# Side-chain substitutions in a minibinder against MraZ

The starting design is a helical minibinder of 76 residues, modelled against the transcriptional regulator MraZ from Lactobacillaceae.

Target sequence: MFMGTYQHTLDTKNRLIIPAKFRNQLGDAFVITRWMDHSLRAYTMSGWQDFSAKINALPETNAKARQFKRFVFGGALEVEFDKQGRVNLSQTLREYANIDKDVTVFGLGDDTFELWSAEKWQAYEEETAENFDDIADGLEDLGF

Starting binder sequence: SSPAFRALVADPRRYYRSLSPRKRRKLRAAFRFFRRIHPDLLIEAGQVGALEEGEEDEEEEAEGLAVILAALRRRQ

Co-folded model of the target and the binder:
Amino acid sequence: MFMGTYQHTLDTKNRLIIPAKFRNQLGDAFVITRWMDHSLRAYTMSGWQDFSAKINALPETNAKARQFKRFVFGGALEVEFDKQGRVNLSQTLREYANIDKDVTVFGLGDDTFELWSAEKWQAYEEETAENFDDIADGLEDLGF
Amino acid sequence: SSPAFRALVADPRRYYRSLSPRKRRKLRAAFRFFRRIHPDLLIEAGQVGALEEGEEDEEEEAEGLAVILAALRRRQ
Repeated sequence: MFMGTYQHTLDTKNRLIIPAKFRNQLGDAFVITRWMDHSLRAYTMSGWQDFSAKINALPETNAKARQFKRFVFGGALEVEFDKQGRVNLSQTLREYANIDKDVTVFGLGDDTFELWSAEKWQAYEEETAENFDDIADGLEDLGF
Repeated sequence: SSPAFRALVADPRRYYRSLSPRKRRKLRAAFRFFRRIHPDLLIEAGQVGALEEGEEDEEEEAEGLAVILAALRRRQ
């Protein structure tokens, strides 16, 4: 279970320390891929296997499913920890997420976590706060 | 469950088309919030088009929201 928000920076070799509380739940390697809102999503190896099985079960005739598979599998990289608990963040993933130096590491309380440009994370949180009344009203209108 | 919830689940595209622009905006805000925290429910239902970024079909968003809320209600 990954919870909390952490602020880290890439070093000059584009390596990122993963928070120790997250590392303790990861094995020697894990998977990072492209995700919504120009974020990156990280899976344990077992979580990646489960997710992959769900995606591979989607019908091959579904054009949206093929596009989604290409986006997620085509962007996926297995990363390994070095001796200091760092992982290299590839140029392709950094470019997709607009990550230069400052990274927010974020867990929603499930078996995945996310990597964001710290600037984009702040903008996303501000936008969500601005829209909160609309979100609540939409749910209340449905009796939820 | 509310009549609005039942209408959304029964025919999400028709329900969406019946809404004012203001209520459509609120329903879309609710969908984008739940898409972010429950993408697994969309994937399990095969509604992966609702996970794509960029220009989206607003009626597909209503379908996605119906899928998520129905699944959450069943867990209660």

Every structure and binding outcome described here is a prediction, with no experimental measurement behind it.

The binder covers three adjoining areas. Its helices 1, 2, 3 and 5 gather around the target's C-terminal segment, notably the hydrophobic I135, L139, L142 and F144. Binder R36 reaches an acidic site formed by target D37 and E114. Helix 4 and the following loop lie across target W35, M36, L58 and F68. Each mutant is made from, and compared with, the current lead, initially the starting design.

## F to M at position 5 and A to W at position 30

Binder F5, in helix 1, rests on target F144, while A30, in helix 3, lies against target L139. Substituting both is expected to hurt severely, and the mutant is set aside. No reliable bound arrangement emerges. Tryptophan may be too large for the space alanine occupies, or the ring at position 5 may be missed.

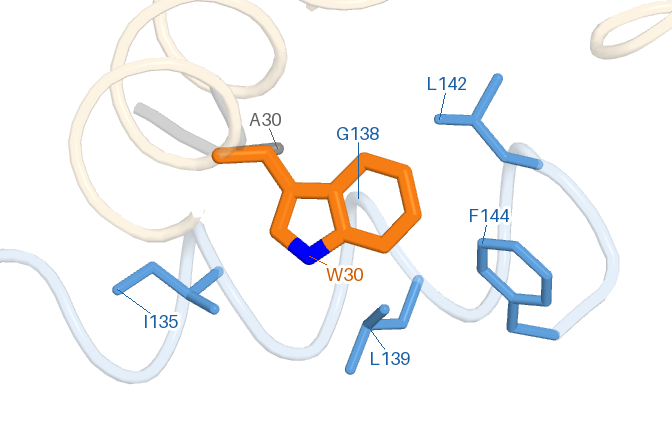
A to W at position 30 beside target I135, G138, L139, L142 and F144, with the old side chain gray, the new one orange and target residues blue. Throughout, dashed lines are the polar contacts of just the one model drawn; the text goes by what most predictions agree on, which may be fewer bonds.

## L to Q at position 69

In helix 5, binder L69 meets the ring of target F144. Glutamine here is expected to hurt greatly, so leucine stays. The mutant cannot be placed on the target with confidence. Since the two side chains are similar in size, the likely cause is a polar amide entering a hydrophobic cluster.

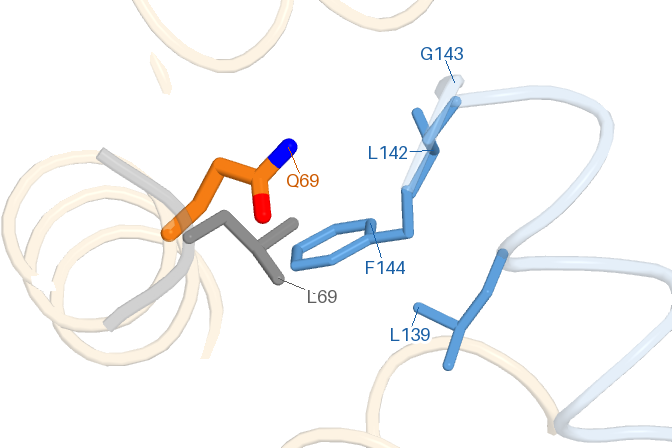
L to Q at position 69, with target L139, L142, G143 and F144.

## V to D at position 48

The binder's loop residue V48 nestles among target L58, K64, A65 and F68. Aspartate is expected to hurt badly and is not kept. The binding geometry becomes uncertain. Stripping water from a carboxylate in this largely nonpolar hollow probably costs more than the nearby lysine can repay.

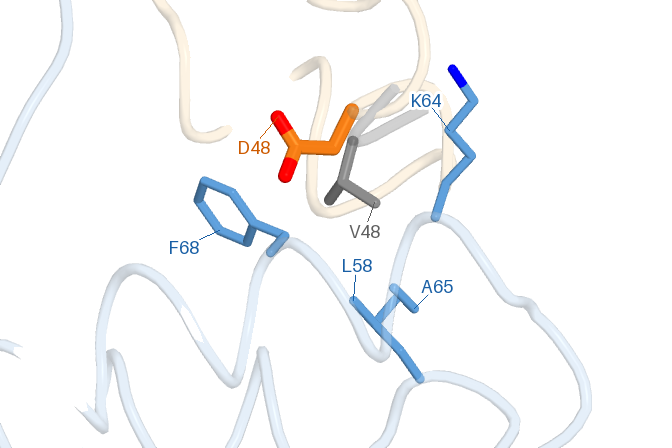
V to D at position 48, laid onto the earlier design's pose, with target L58, K64, A65 and F68.

## K to Q at position 23

Binder K23, in helix 3, only grazes target D141. Glutamine is expected to make little difference, and the current lead stands. Q23 has no lasting target contact, although hydrogen bonds appear from binder E52 to target Q67 and from binder R73 to the backbone of target G143. The lysine's charge seems dispensable.

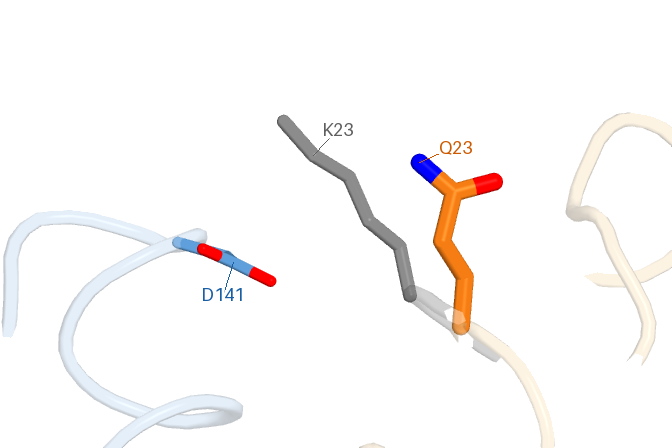
K to Q at position 23, near target D141.

## Y to Q at position 15, R to N at position 25 and F to I at position 33

Binder Y15, in helix 2, leans on target L142. In helix 3, R25 brushes target D134 and F33 covers target I135. Together the substitutions are expected to hurt severely, and none is retained. The mutant has no dependable placement. Losing the aromatic rings around the target's C-terminal segment is a plausible cause, though no single substitution can be blamed.

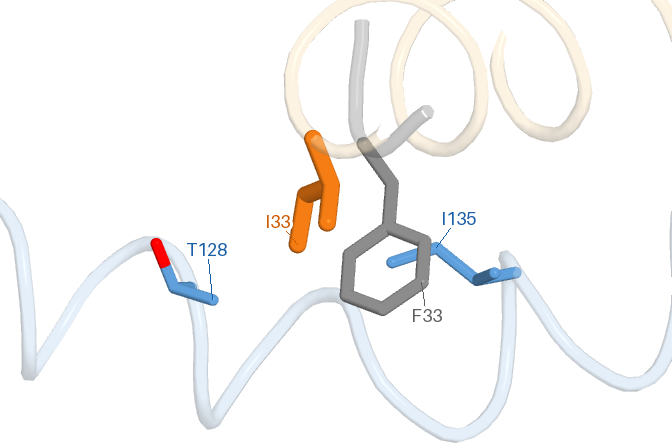
F to I at position 33, with target T128 and I135.

## A to L at position 29, L to F at position 51 and E to F at position 52

Binder A29, in helix 3, touches target D134 and I135. In the loop, L51 sits on target M36 and F68, and E52 skims target K64 and Q67. This combination is expected to help, and the mutant becomes the current lead.

L29 now meets target N131, F51 adds target W35, and F52 spreads over target K64, Q67, F68 and F71. Binder R25 also gains a hydrogen bond to target N131. Broader hydrophobic coverage may explain the gain, but the individual contributions are unresolved.

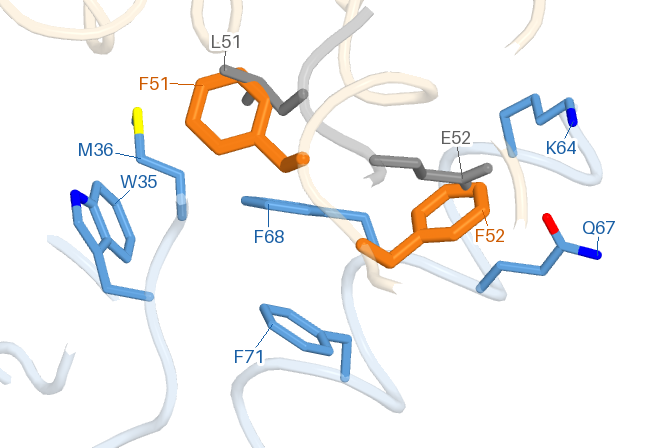
E to F at position 52 and L to F at position 51, with target W35, M36, K64, Q67, F68 and F71.

## L to I at position 29, F to L at position 51 and E to L at position 60

Binder L29 contacts target N131, binder F51 spans target W35, M36 and F68, and E60 in helix 5 forms a salt bridge with target K64. Changing all three is expected to hurt, leaving the current lead in place. I29 reaches target N131, D134 and I135, but L51 keeps only target F68 and L60 hardly meets target K64. The lost charge pair and thinner loop packing may both contribute.

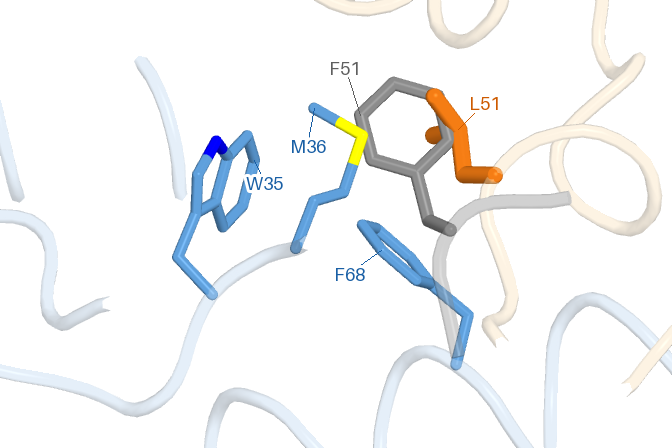
F to L at position 51, with target W35, M36 and F68.

## K to Y at position 26, R to I at position 36 and F to M at position 52

In helix 3, binder K26 pairs with target D137, while R36 forms salt bridges with target D37 and E114 and hydrogen bonds with target S39 and the M36 backbone. Binder F52 covers the patch around target F68. The mutant is expected to hurt binding greatly and is dropped.

Y26 lies on target D134 and G138, I36 on target M36 and Y124, and M52 on target Q67 and F68. Such packing probably cannot replace positive charges facing an acidic surface.

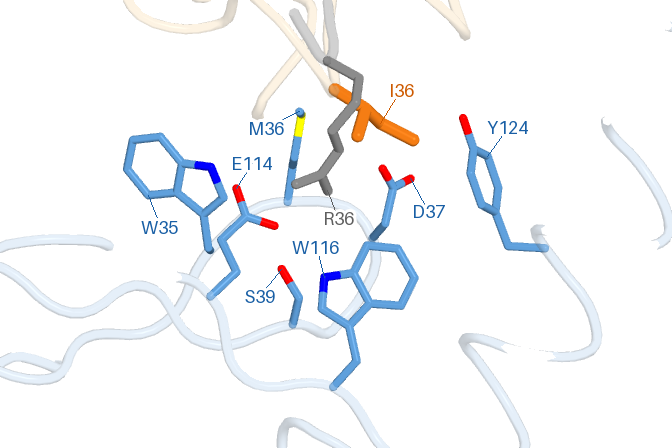
R to I at position 36, with target W35, M36, D37, S39, E114, W116 and Y124.

## F to Y at position 33, G to L at position 46 and E to Y at position 53

Binder F33 rests on target I135. In the loop, G46 lightly touches target L58 and N62, and E53 hydrogen-bonds to target H38. These substitutions are expected to hurt badly and are not carried forward.

Y33 keeps target I135, L46 engages target L58, N62, K64 and F68, and Y53 moves to target F68 and F71. Meanwhile binder I43 and V48 lose target F68, and binder E44 loses its salt bridge to target K54. The added bulk seems to displace existing interactions.

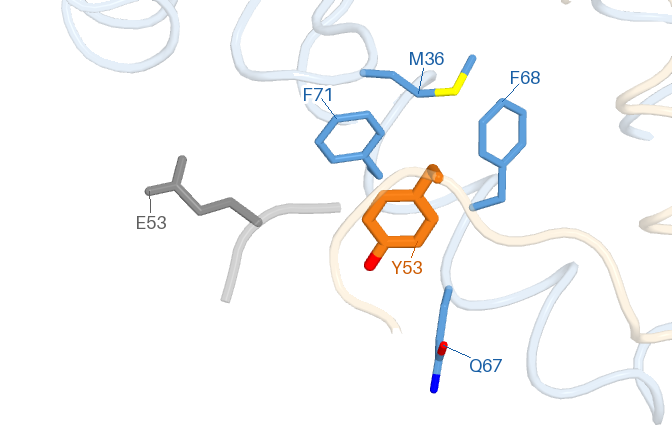
E to Y at position 53, the old binder laid onto the new pose, with target M36, Q67, F68 and F71.

## L to F at position 8

Binder L8, in helix 1, sits against target L142. Phenylalanine is expected to help, and this mutant takes over as the current lead. F8 keeps the same partner, which also gains contact with binder A4 and a backbone hydrogen bond with binder F5. The larger ring may seat helix 1 more snugly on the target's tail.

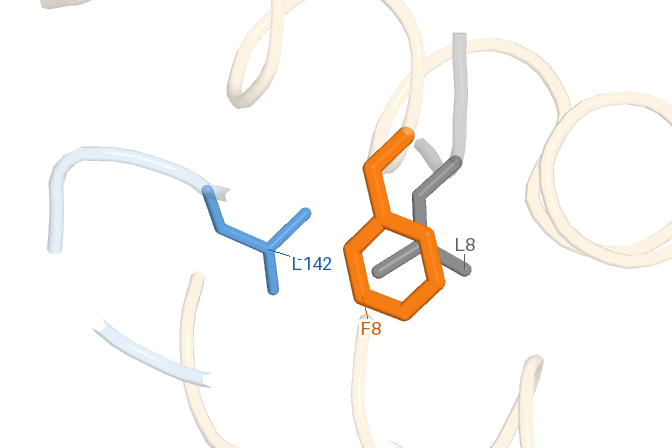
L to F at position 8, beside target L142.

## F to L at position 51

Binder F51 lies across target W35, M36 and F68. Restoring leucine alone is expected to be roughly neutral, and the current lead keeps phenylalanine. L51 gives up target W35 but holds M36 and F68, suggesting that a hydrophobic side chain here need not be aromatic.

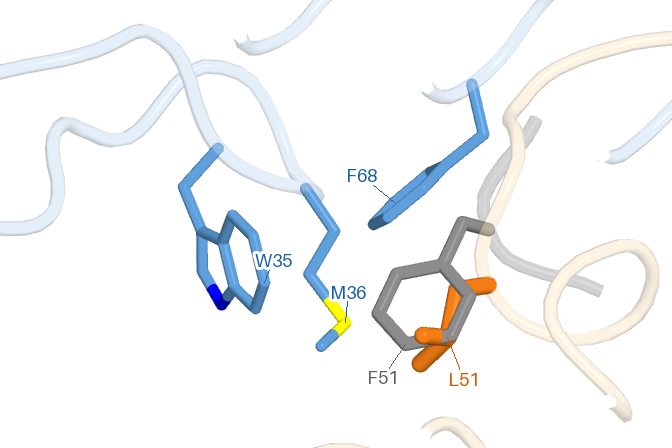
F to L at position 51, beside target W35, M36 and F68.

## P to G at position 39, G to A at position 49 and F to I at position 51

Binder P39, in helix 4, touches target W35. In the loop, G49 grazes target K64 and F51 covers target W35, M36 and F68. The set is expected to hurt and is discarded. G39 scarcely reaches target M36, A49 meets target K64, and I51 retains target M36 and F68. Salt bridges from binder D40 to target K54 and binder E60 to target K64 disappear. Those losses, or glycine loosening the helix, could be responsible.

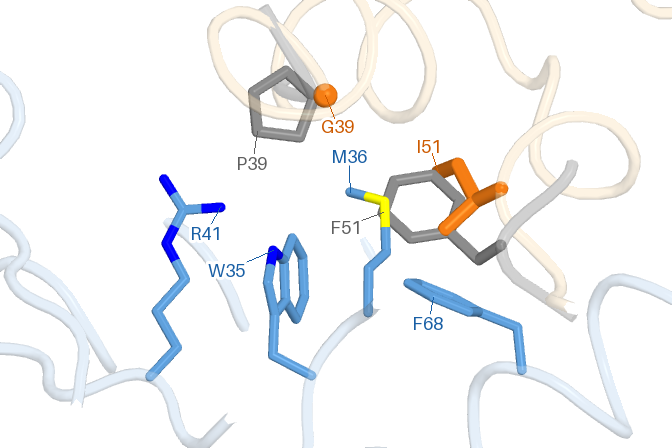
F to I at position 51 and P to G at position 39, with target W35, M36, R41 and F68.

## F to E at position 52

In the current lead, binder F52 contacts target Q67, F68 and F71. Returning to glutamate is expected to change little, and it is not adopted. E52 only brushes target K64 and Q67, so the ring's packing appears to contribute less than its extent suggests.

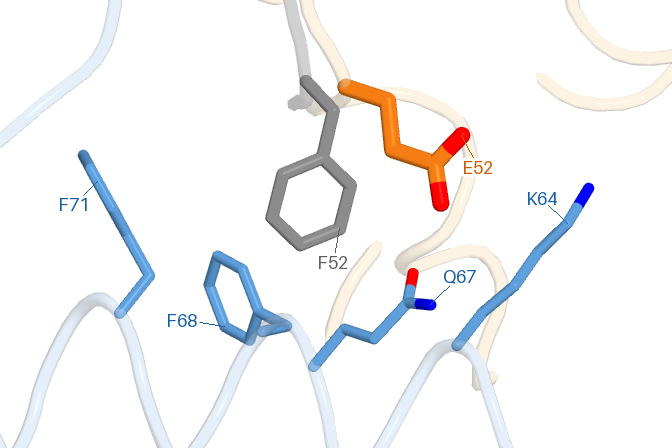
F to E at position 52, with target K64, Q67, F68 and F71.

## A to V at position 30 and F to I at position 52

Binder A30 now makes only faint contact with target I135 and L139, while F52 lies on target Q67, F68 and F71. The pair is expected to help, and both substitutions enter the current lead. V30 fits against target I135, G138 and L139, and I52 against target K64 and Q67. Valine plausibly fills a small gap, although its effect is not isolated.

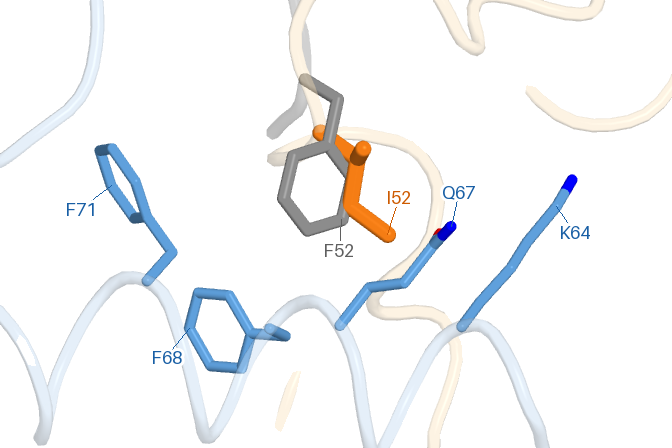
F to I at position 52, with target K64, Q67, F68 and F71.

## F to G at position 33 and E to D at position 44

Binder F33 covers target I135, and E44 in helix 4 forms a salt bridge with target K54. Shortening both is expected to hurt severely, so the current lead is unchanged. No convincing complex is obtained. Glycine removes the ring and may destabilize helix 3, while aspartate may fall short of the lysine.

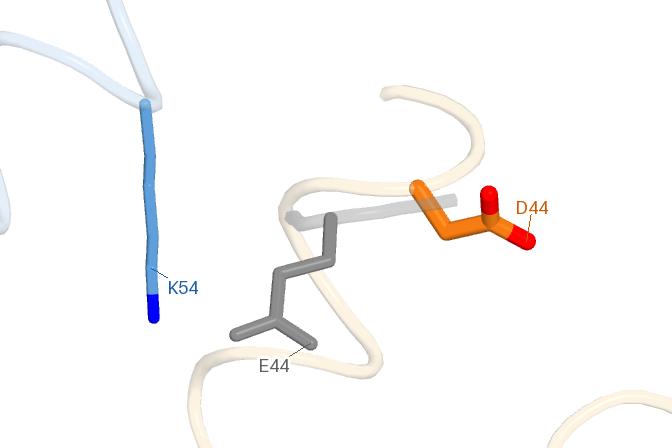
E to D at position 44, near target K54.

## P to I at position 39

Binder P39 now rests on target W35 and M36. Isoleucine is expected to hurt, and proline remains. I39 touches the same residues, so the contacts offer no clear explanation. Proline's constrained backbone may help to shape helix 4.

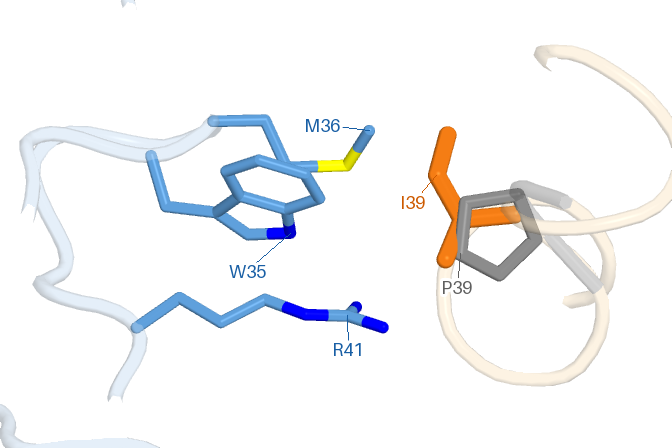
P to I at position 39, with target W35, M36 and R41.

## V to A at position 30, I to F at position 52 and E to N at position 60

Binder V30 contacts target I135, G138 and L139, binder I52 meets target K64 and Q67, and binder E60 pairs with target K64. This mutant is expected to hurt binding and is not kept. A30 makes only marginal contact, F52 shifts to target F68 and F71, and N60 has no stable partner. Reopening the gap at position 30 and removing the salt bridge are both plausible costs.

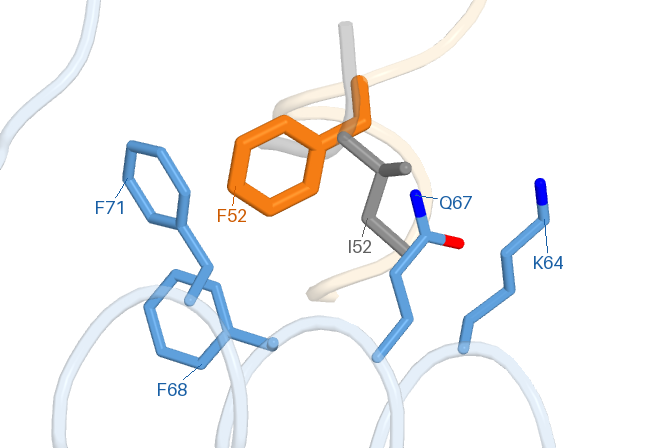
I to F at position 52, with target K64, Q67, F68 and F71.

## S to Y at position 2, F to I at position 8 and R to V at position 35

Binder S2, in the N-terminal loop, hydrogen-bonds to the backbone of target L142, against which binder F8 also presses. R35, in helix 3, lies on target M36. The substitutions are expected to hurt greatly, and the current lead stands.

Y2 finds no steady partner and I8 hardly reaches target L142, while V35 keeps target M36. Binder A4, F5 and Y15 also lose interactions with target L142, which suggests that the enclosure around it opens.

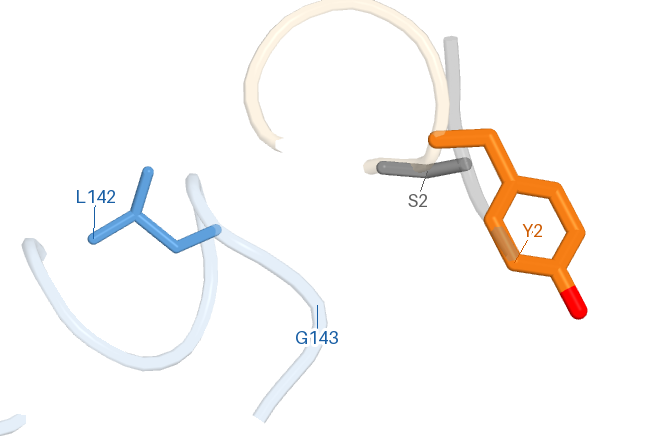
S to Y at position 2, with target L142 and G143.

## The resulting design and what MraZ favors

The best design carries L to F at position 8, A to L at position 29, A to V at position 30, L to F at position 51 and E to I at position 52. Together they are expected to help greatly relative to the start, and the interface is predicted with confidence.

Final binder sequence: SSPAFRAFVADPRRYYRSLSPRKRRKLRLVFRFFRRIHPDLLIEAGQVGAFIEGEEDEEEEAEGLAVILAALRRRQ

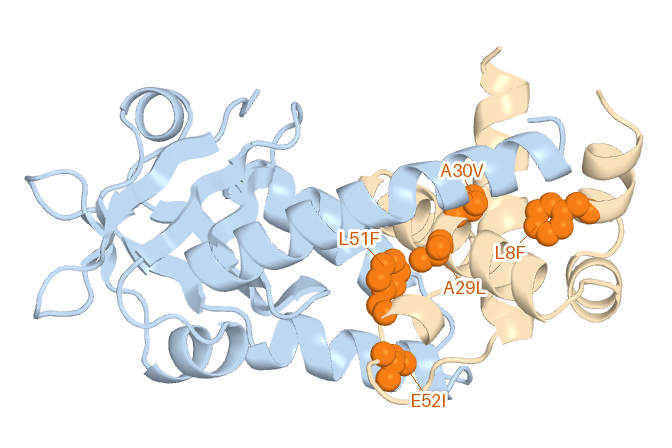
The whole final complex, with the target pale blue, the binder pale orange and side chains that differ from the start as orange spheres.

The predictions favor a close hydrophobic enclosure of the target's C-terminal segment. Single substitutions support phenylalanine over leucine at binder position 8 and leucine over glutamine at 69. Combined substitutions point less directly to serine at 2, valine at 30, tyrosine at 15 and phenylalanine at 5 and 33.

Across target W35, M36 and F68, they favor proline at binder position 39 and a nonpolar residue such as valine at 48. Position 51 accepts leucine or phenylalanine, and 52 tolerates quite different chemistries. Charge complementarity also appears useful, although the evidence comes from combined substitutions: binder K26 and R36 face target acids, and binder E44 and E60 face target lysines.

The predictions argue against polar side chains at binder positions 48 and 69 and, more tentatively, against glycine in the contacting helices, loss of these salt bridges, and very bulky residues at 30, 46 or 53.